Mutating a nanobody against a DUF1330 domain-containing protein

The target was a DUF1330 domain-containing protein from Roseobacteraceae.

Target sequence: MVFRVTVHLWQTPGAARAFRQFEDQAMEIMRGYGAEITVEVPEGAEVPDEIHHLTFPSPAEFTAYRLDHRLQDLAPLREQGVQKTALFWPDGPPEA

Starting nanobody, numbered sequentially along its chain: EVQLQASGGGLVQAGGSLRLSCAASRSSVRIIGSGWYRQAPGKQRELVASILGGRYTHYPDSVKGRFAISRDNAENTVYLQMNSLKPEDTAVYYCNTFDKEDNSFWGQGTQVTVSS

The two are predicted to dock like this:
Amino acid sequence: MVFRVTVHLWQTPGAARAFRQFEDQAMEIMRGYGAEITVEVPEGAEVPDEIHHLTFPSPAEFTAYRLDHRLQDLAPLREQGVQKTALFWPDGPPEA
Amino acid sequence: EVQLQASGGGLVQAGGSLRLSCAASRSSVRIIGSGWYRQAPGKQRELVASILGGRYTHYPDSVKGRFAISRDNAENTVYLQMNSLKPEDTAVYYCNTFDKEDNSFWGQGTQVTVSS
Repeated sequence: MVFRVTVHLWQTPGAARAFRQFEDQAMEIMRGYGAEITVEVPEGAEVPDEIHHLTFPSPAEFTAYRLDHRLQDLAPLREQGVQKTALFWPDGPPEA
Repeated sequence: EVQLQASGGGLVQAGGSLRLSCAASRSSVRIIGSGWYRQAPGKQRELVASILGGRYTHYPDSVKGRFAISRDNAENTVYLQMNSLKPEDTAVYYCNTFDKEDNSFWGQGTQVTVSS
């Protein structure tokens, strides 16, 4: 069962290089878990800088991606480049 | 800052059981997904259990059927039940979680030693 996640991302002002470096590396890792990625760059006030539409083969691959140590090693870069992130669940949130 | 407190490790005979737990220091953290890793000397860190949303679980073949991850939503606590333990399961075990804002948190490791 495919697992879809939509991510809204806001870049830290002035940190375009760090933002791009983090996102490019994170996307490489998630592709290793079989993710398909579509990036949207919305226009307008009060919108995210990027929207990523992610499709994983299953919830297991998404969860393993999020828990991958390489992603955790990127945390300083993420903190520098990503101001805010929000996760959305097109097929409904995982049960708590 | 939020810290995870991992506990429950120790020395156990082969064939025995242990239950590890990992609790967030603050109840305001809303954990979405969690996992347990282990790392033996000279080996790479290995994910041995993951849970998303409290019910989507996954295990590698090396522990499937012997390990069970679970979560207590009321206490923001994640558990790893380890049964039929083998000497090969000897390692430092770490927990890790993430929330709906995509923040990740790590616990300190707890040593599990399985004697033959």

All structures here were modeled, so every effect on binding is a prediction rather than a measurement.

The first round put methionine, lysine and threonine in place of the binder's Leu52, Gly53 and Gly54, all in CDR2. Binding-wise, the variant was predicted to be severely impaired. Leu52 had rested against the target's Phe3, Pro59, Phe62, Thr63 and Pro94, while Gly53 and Gly54 had made backbone-to-backbone hydrogen bonds with its Ala96 and Glu95, respectively. The variant could not be placed reliably on the target, and no single mutation could be blamed. The starting design remained the template, the best design so far.

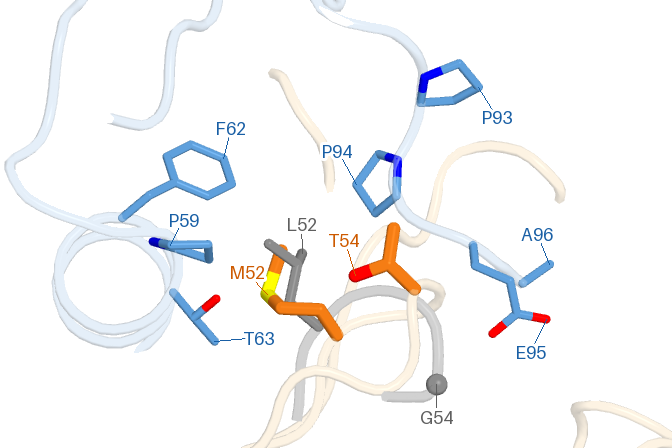
Methionine at 52 and threonine at 54, laid onto the earlier pose near the target's Phe62, Pro94 and Glu95, with old side chains gray, new ones orange and target residues blue. Here and below, any dashes link polar atoms that lie close in one sampled model; the text counts only contacts that most of the models share.

The next round put phenylalanine in place of Ser34 in CDR1, and isoleucine and leucine in place of Asn96 and Thr97 in CDR3. In the model, this variant engaged the target about as strongly as the template did. Ile96 gave up asparagine's hydrogen bond to the backbone of target Leu67 but lay against Leu67 and Gln72, while positions 34 and 97 stayed marginal. Elsewhere, binder Tyr56 reached target Pro94, and binder Trp106 lost its hydrogen bond to Gln72. Gains and losses may have canceled, and the template was kept.

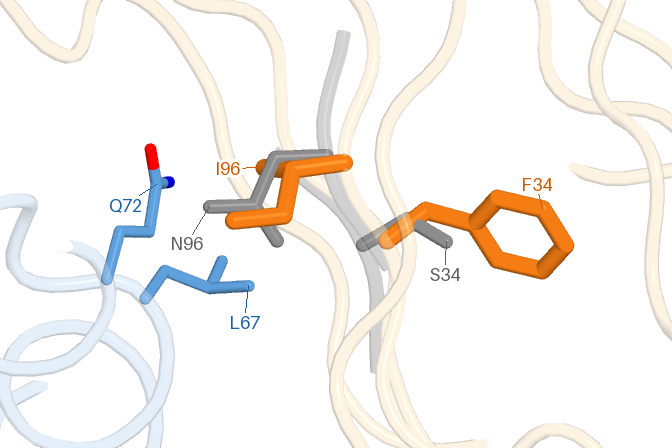
Isoleucine at 96 and phenylalanine at 34, with the target's Leu67 and Gln72.

With tyrosine in place of Arg55 in CDR2, the binder was expected to bind less avidly than the template. Arginine had only grazed the target's Glu95, and the variant had no dependable pose. Losing a positive charge near that glutamate may have mattered, though so faint a contact explained little. The mutation was dropped.

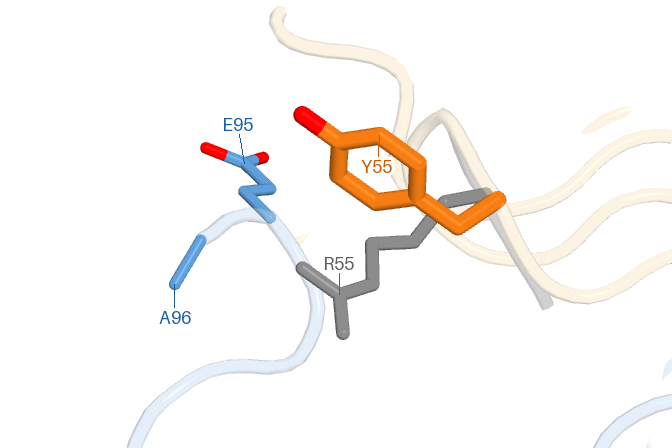
Tyrosine at 55, with the target's Glu95 and Ala96.

The variant with arginine in place of Glu101 in CDR3 behaved computationally as a badly compromised binder. Glutamate had brushed the target's Arg78 and Thr85, and the variant could not be positioned with confidence. This charge reversal might have been unfavorable near Arg78 in this template, but the contacts established no cause. The template stood.

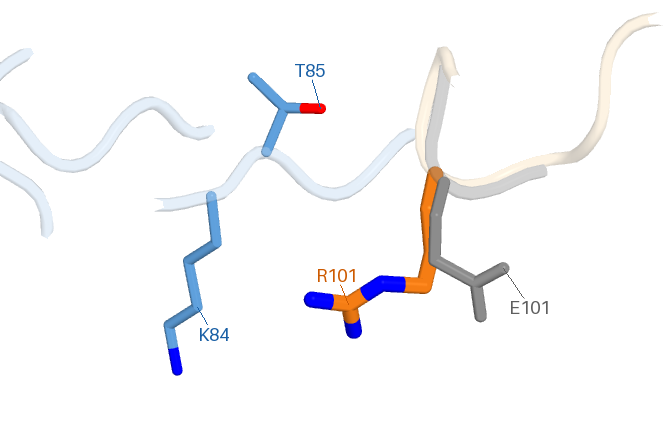
Arginine at 101, with the target's Lys84 and Thr85.

When tyrosine went in place of Asn96, predicted affinity fell sharply. Asparagine had nestled against target Leu67 and hydrogen-bonded to its backbone, whereas the variant found no convincing pose. Since the isoleucine variant had lost that bond without an overall penalty, the ring's bulk was the likelier problem. Asn96 stayed.

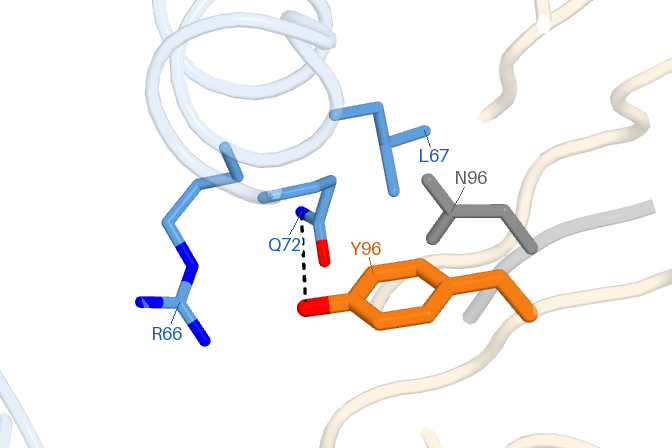
Tyrosine at 96, with the target's Arg66, Leu67 and Gln72.

Per the model, leucine in place of Tyr56 in CDR2 probably boosted affinity. Tyrosine had lain against the target's Met1 and Pro59, and leucine kept only Pro59. Binder Tyr37 also lost its contacts with target Leu67, and binder Leu52 lost Pro59. A compact aliphatic side chain can sit well against a proline ring, but these losses did not explain the gain. The variant became the template.

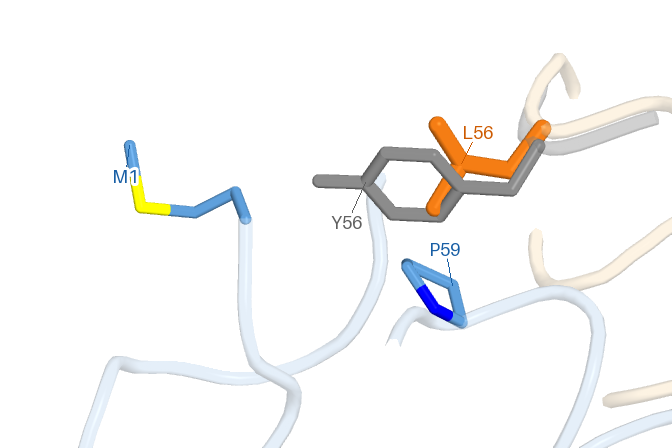
Leucine at 56, with the target's Met1 and Pro59.

Serine in place of Lys100 in CDR3 left predicted binding essentially unchanged. Both residues only skimmed target Leu87, suggesting that neither lysine's length nor its charge contributed much. Lys100 was retained.

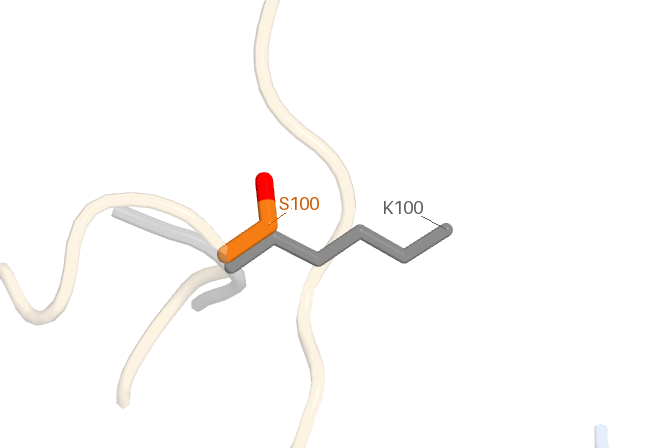
Serine at 100, with no target residue close enough to be drawn.

The following round combined tyrosine in place of Arg55, arginine in place of Glu101 and leucine in place of Asp102. This variant was predicted to engage the target more strongly than the template did. Arg55, which in this template formed a salt bridge with target Glu95, gave way to a ring lying against that residue. Arg101 hydrogen-bonded through its backbone to the target's Arg78 and Thr85. Leu102 gave up aspartate's salt bridge with target Arg66 and its contact with Thr85, but kept the backbone hydrogen bond to Arg66 and settled against Val7, Arg66 and Leu87. Binder Arg45 also regained a hydrogen bond to target His69.

Leucine plausibly suited the nonpolar strand residues Val7 and Leu87, but it was never tested alone. Tyr55 and Arg101 had each been unfavorable singly, before Leu56 was present, so a mutation's effect evidently could depend on its company. All three were carried forward.

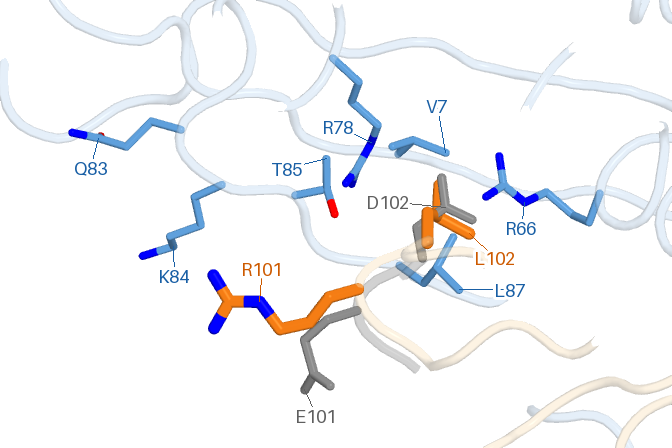
Leucine at 102 and arginine at 101, with the target's Val7, Arg66, Arg78, Thr85 and Leu87.

The binder with phenylalanine in place of Gly54 was expected to bind more avidly than the template. Like glycine, the new residue hydrogen-bonded through its backbone to target Glu95. The ring may have added surface against this target loop, though no new contact clearly accounted for the gain. Glycine was thus not essential here, and Phe54 joined the template.

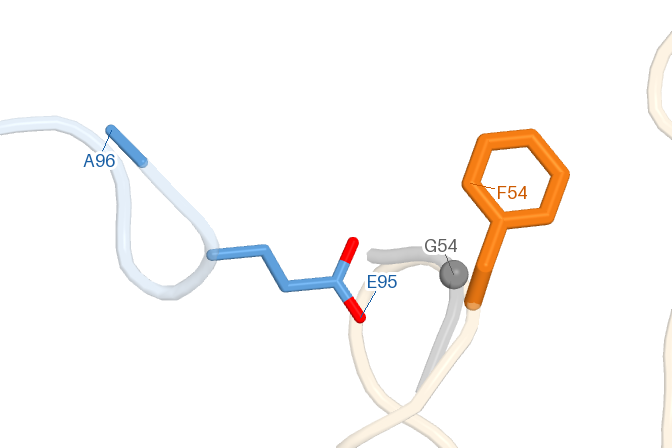
Phenylalanine at 54, with the target's Glu95 and Ala96.

The variant with glutamate in place of Lys100 behaved in the model as roughly equivalent to the template. Position 100 still hardly reached target Leu87, and binder Leu56 slipped off target Pro94. Tolerance of a full charge reversal again suggested a peripheral position. The template was kept.

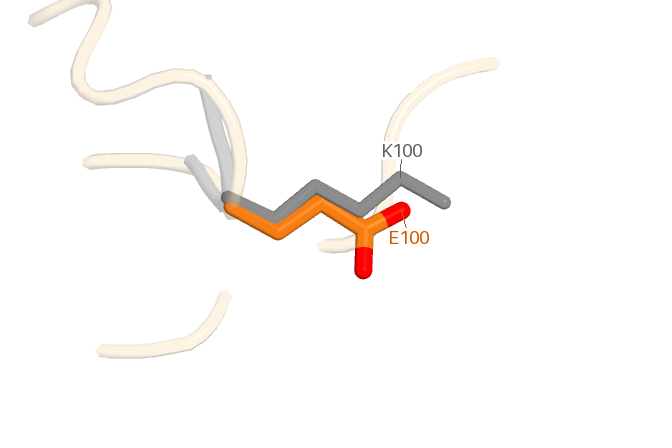
Glutamate at 100, with no target residue near enough to be shown.

When tyrosine, isoleucine and aspartate went in place of CDR2's Ile51, Leu56 and His58, computed affinity dropped steeply. Ile51 had been on the fringe of target Thr63, Leu56 had covered the target's Pro59, Pro94 and Glu95, and His58 had leaned on its Ala60. No reliable pose emerged. Added bulk, branching next to the backbone or a charge beside a nonpolar surface could each have been responsible. None of the mutations was kept.

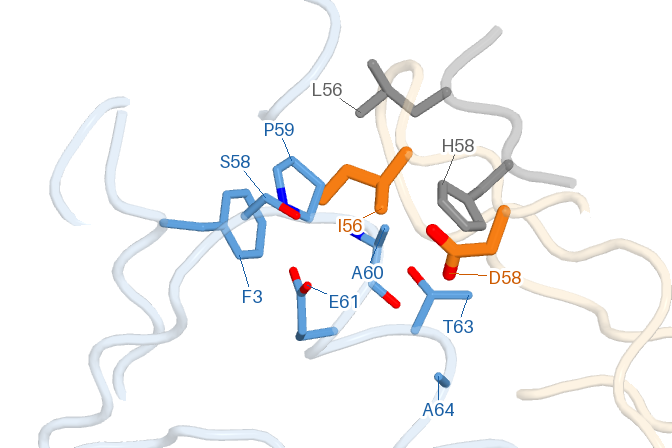
Aspartate at 58 and isoleucine at 56, laid onto the earlier pose near the target's Pro59, Ala60 and Thr63.

Per the model, isoleucine in place of Leu52, proline in place of Asn96 and leucine in place of Asn103 together probably lowered affinity a great deal. Ile52 kept the target's Phe3, Phe62 and Pro94 and added Pro59. Pro96 and Leu103 still touched target Leu67 and Arg78, respectively, but could not make the asparagines' hydrogen bonds. The binder's Tyr37 and Phe54 lost hydrogen bonds too, and its Leu47 left target Ala64, while its Ile32, Ser50 and Ser104 gained contacts. Lost polar pairing, or proline's constraint on the backbone, may have outweighed those gains. The template stood.

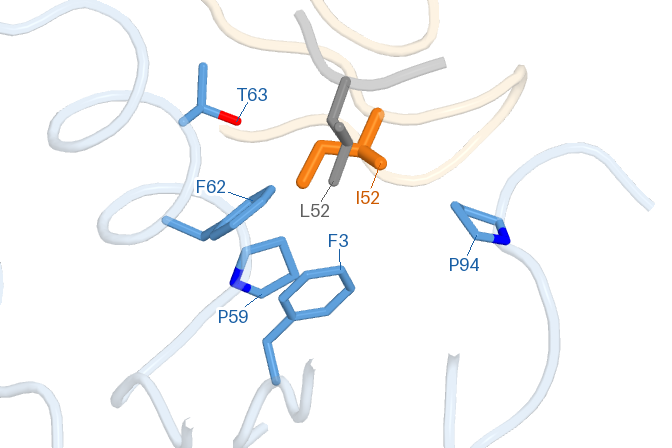
Isoleucine at 52, with the target's Phe3, Pro59, Phe62, Thr63 and Pro94.

Binding-wise, the variant with lysine in place of Tyr55 was predicted to be about unchanged. Lysine still lay along target Glu95, but lacked tyrosine's backbone hydrogen bond and formed no salt bridge. A positive charge here apparently offered no net advantage in this template, so Tyr55 stayed.

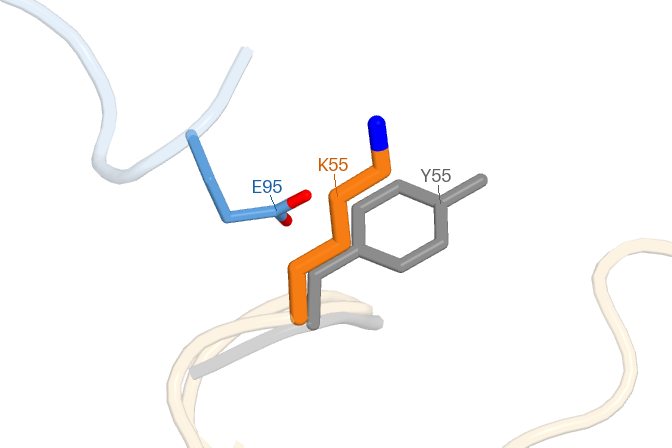
Lysine at 55, with the target's Glu95.

With phenylalanine in place of Ser104 in CDR3, the modeled binder engaged the target less strongly than the template did. Serine had hydrogen-bonded to target Arg66, whereas the ring spread across the target's Leu71, Gln72, Ala75 and Arg78. The broader contact seemingly did not repay the loss of a polar partner for Arg66, and serine was retained.

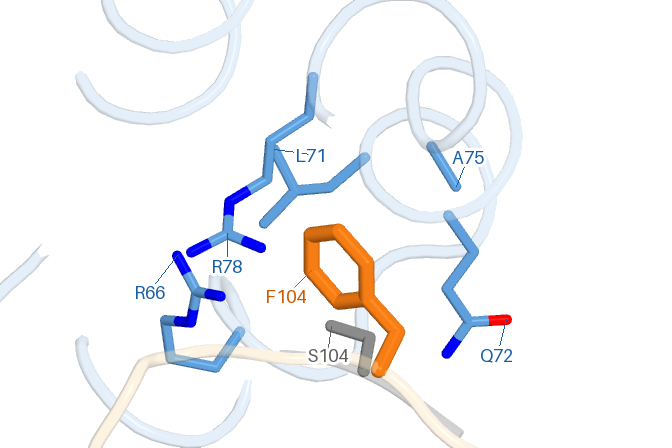
Phenylalanine at 104, with the target's Arg66, Leu71, Gln72, Ala75 and Arg78.

The binder with serine in place of Asn96 was expected to bind more avidly than the template. The hydrogen bond to the backbone of target Leu67 was exchanged for one to target Gln72. Taken with the isoleucine, tyrosine and proline variants, this suggested a confined site best suited to a small polar side chain. Ser96 entered the template.

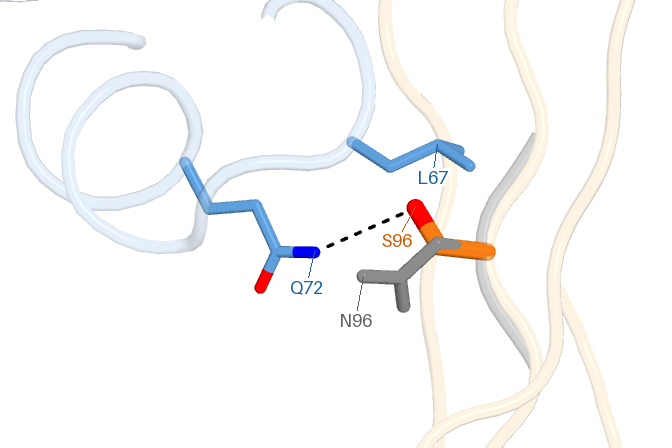
Serine at 96, with the target's Leu67 and Gln72.

The variant with asparagine in place of Gly53, methionine in place of Lys100 and phenylalanine in place of Leu102 behaved as a much poorer binder in the prediction. Asn53 pressed on target Glu95, which glycine had only grazed, and Met100 reached target Trp89. Phe102 kept leucine's contacts with the target's Val7, Arg66 and Leu87. Binder Trp106 gained target His69, while binder Leu56 lost target Pro94. These contacts did not explain so large a drop, although crowding at 53 or 102 was possible. The template was kept.

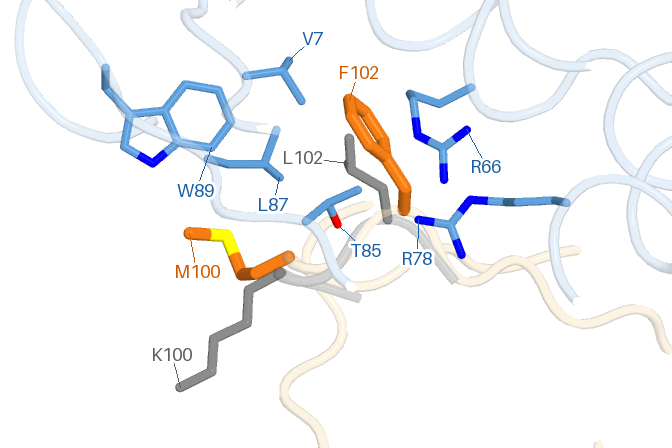
Phenylalanine at 102 and methionine at 100, with the target's Val7, Arg66, Leu87 and Trp89.

The best design overall was therefore the Ser96 template, which also carried Phe54, Tyr55, Leu56, Arg101 and Leu102. It was predicted to bind far better than the starting nanobody, with a confidently modeled interface.

Final sequence: EVQLQASGGGLVQAGGSLRLSCAASRSSVRIIGSGWYRQAPGKQRELVASILGFYLTHYPDSVKGRFAISRDNAENTVYLQMNSLKPEDTAVYYCSTFDKRLNSFWGQGTQVTVSS

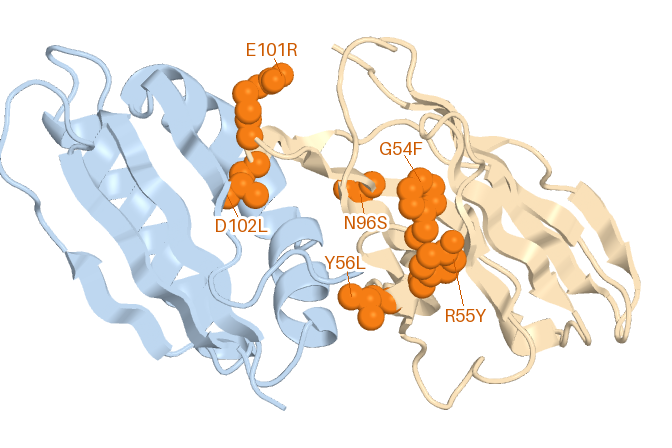
The whole final complex, with the target pale blue, the binder pale orange and side chains that differ from the start as orange spheres.

The predictions favored nonpolar binder side chains on the target's nonpolar patches: Leu52 against Phe3, Phe62 and Pro94, Leu56 against Pro59 and Pro94, and Leu102 against Val7 and Leu87. Phe98, never varied, covered the helical residues Phe62, Thr63, Arg66 and Leu67. The unchanged framework residues Tyr37, Arg45, Leu47 and Trp106 met the target from Ala64 to Ala75.

Around this packing, the models favored small polar side chains, with binder Ser96, Asn103 and Ser104 hydrogen-bonding to target Gln72, Arg78 and Arg66, respectively. Backbone hydrogen bonds tied the binder's Phe54 and Tyr55 to target Glu95, and its residues 101 and 102 to target Arg78, Thr85 and Arg66. Position 100 accepted either charge. The predictions argued against aromatic rings at 96 and 104, and against introducing Tyr55 or Arg101 alone into the starting design. Less certainly, since these mutations came only in groups, they argued against replacing Leu52 or Gly53, or enlarging Leu102.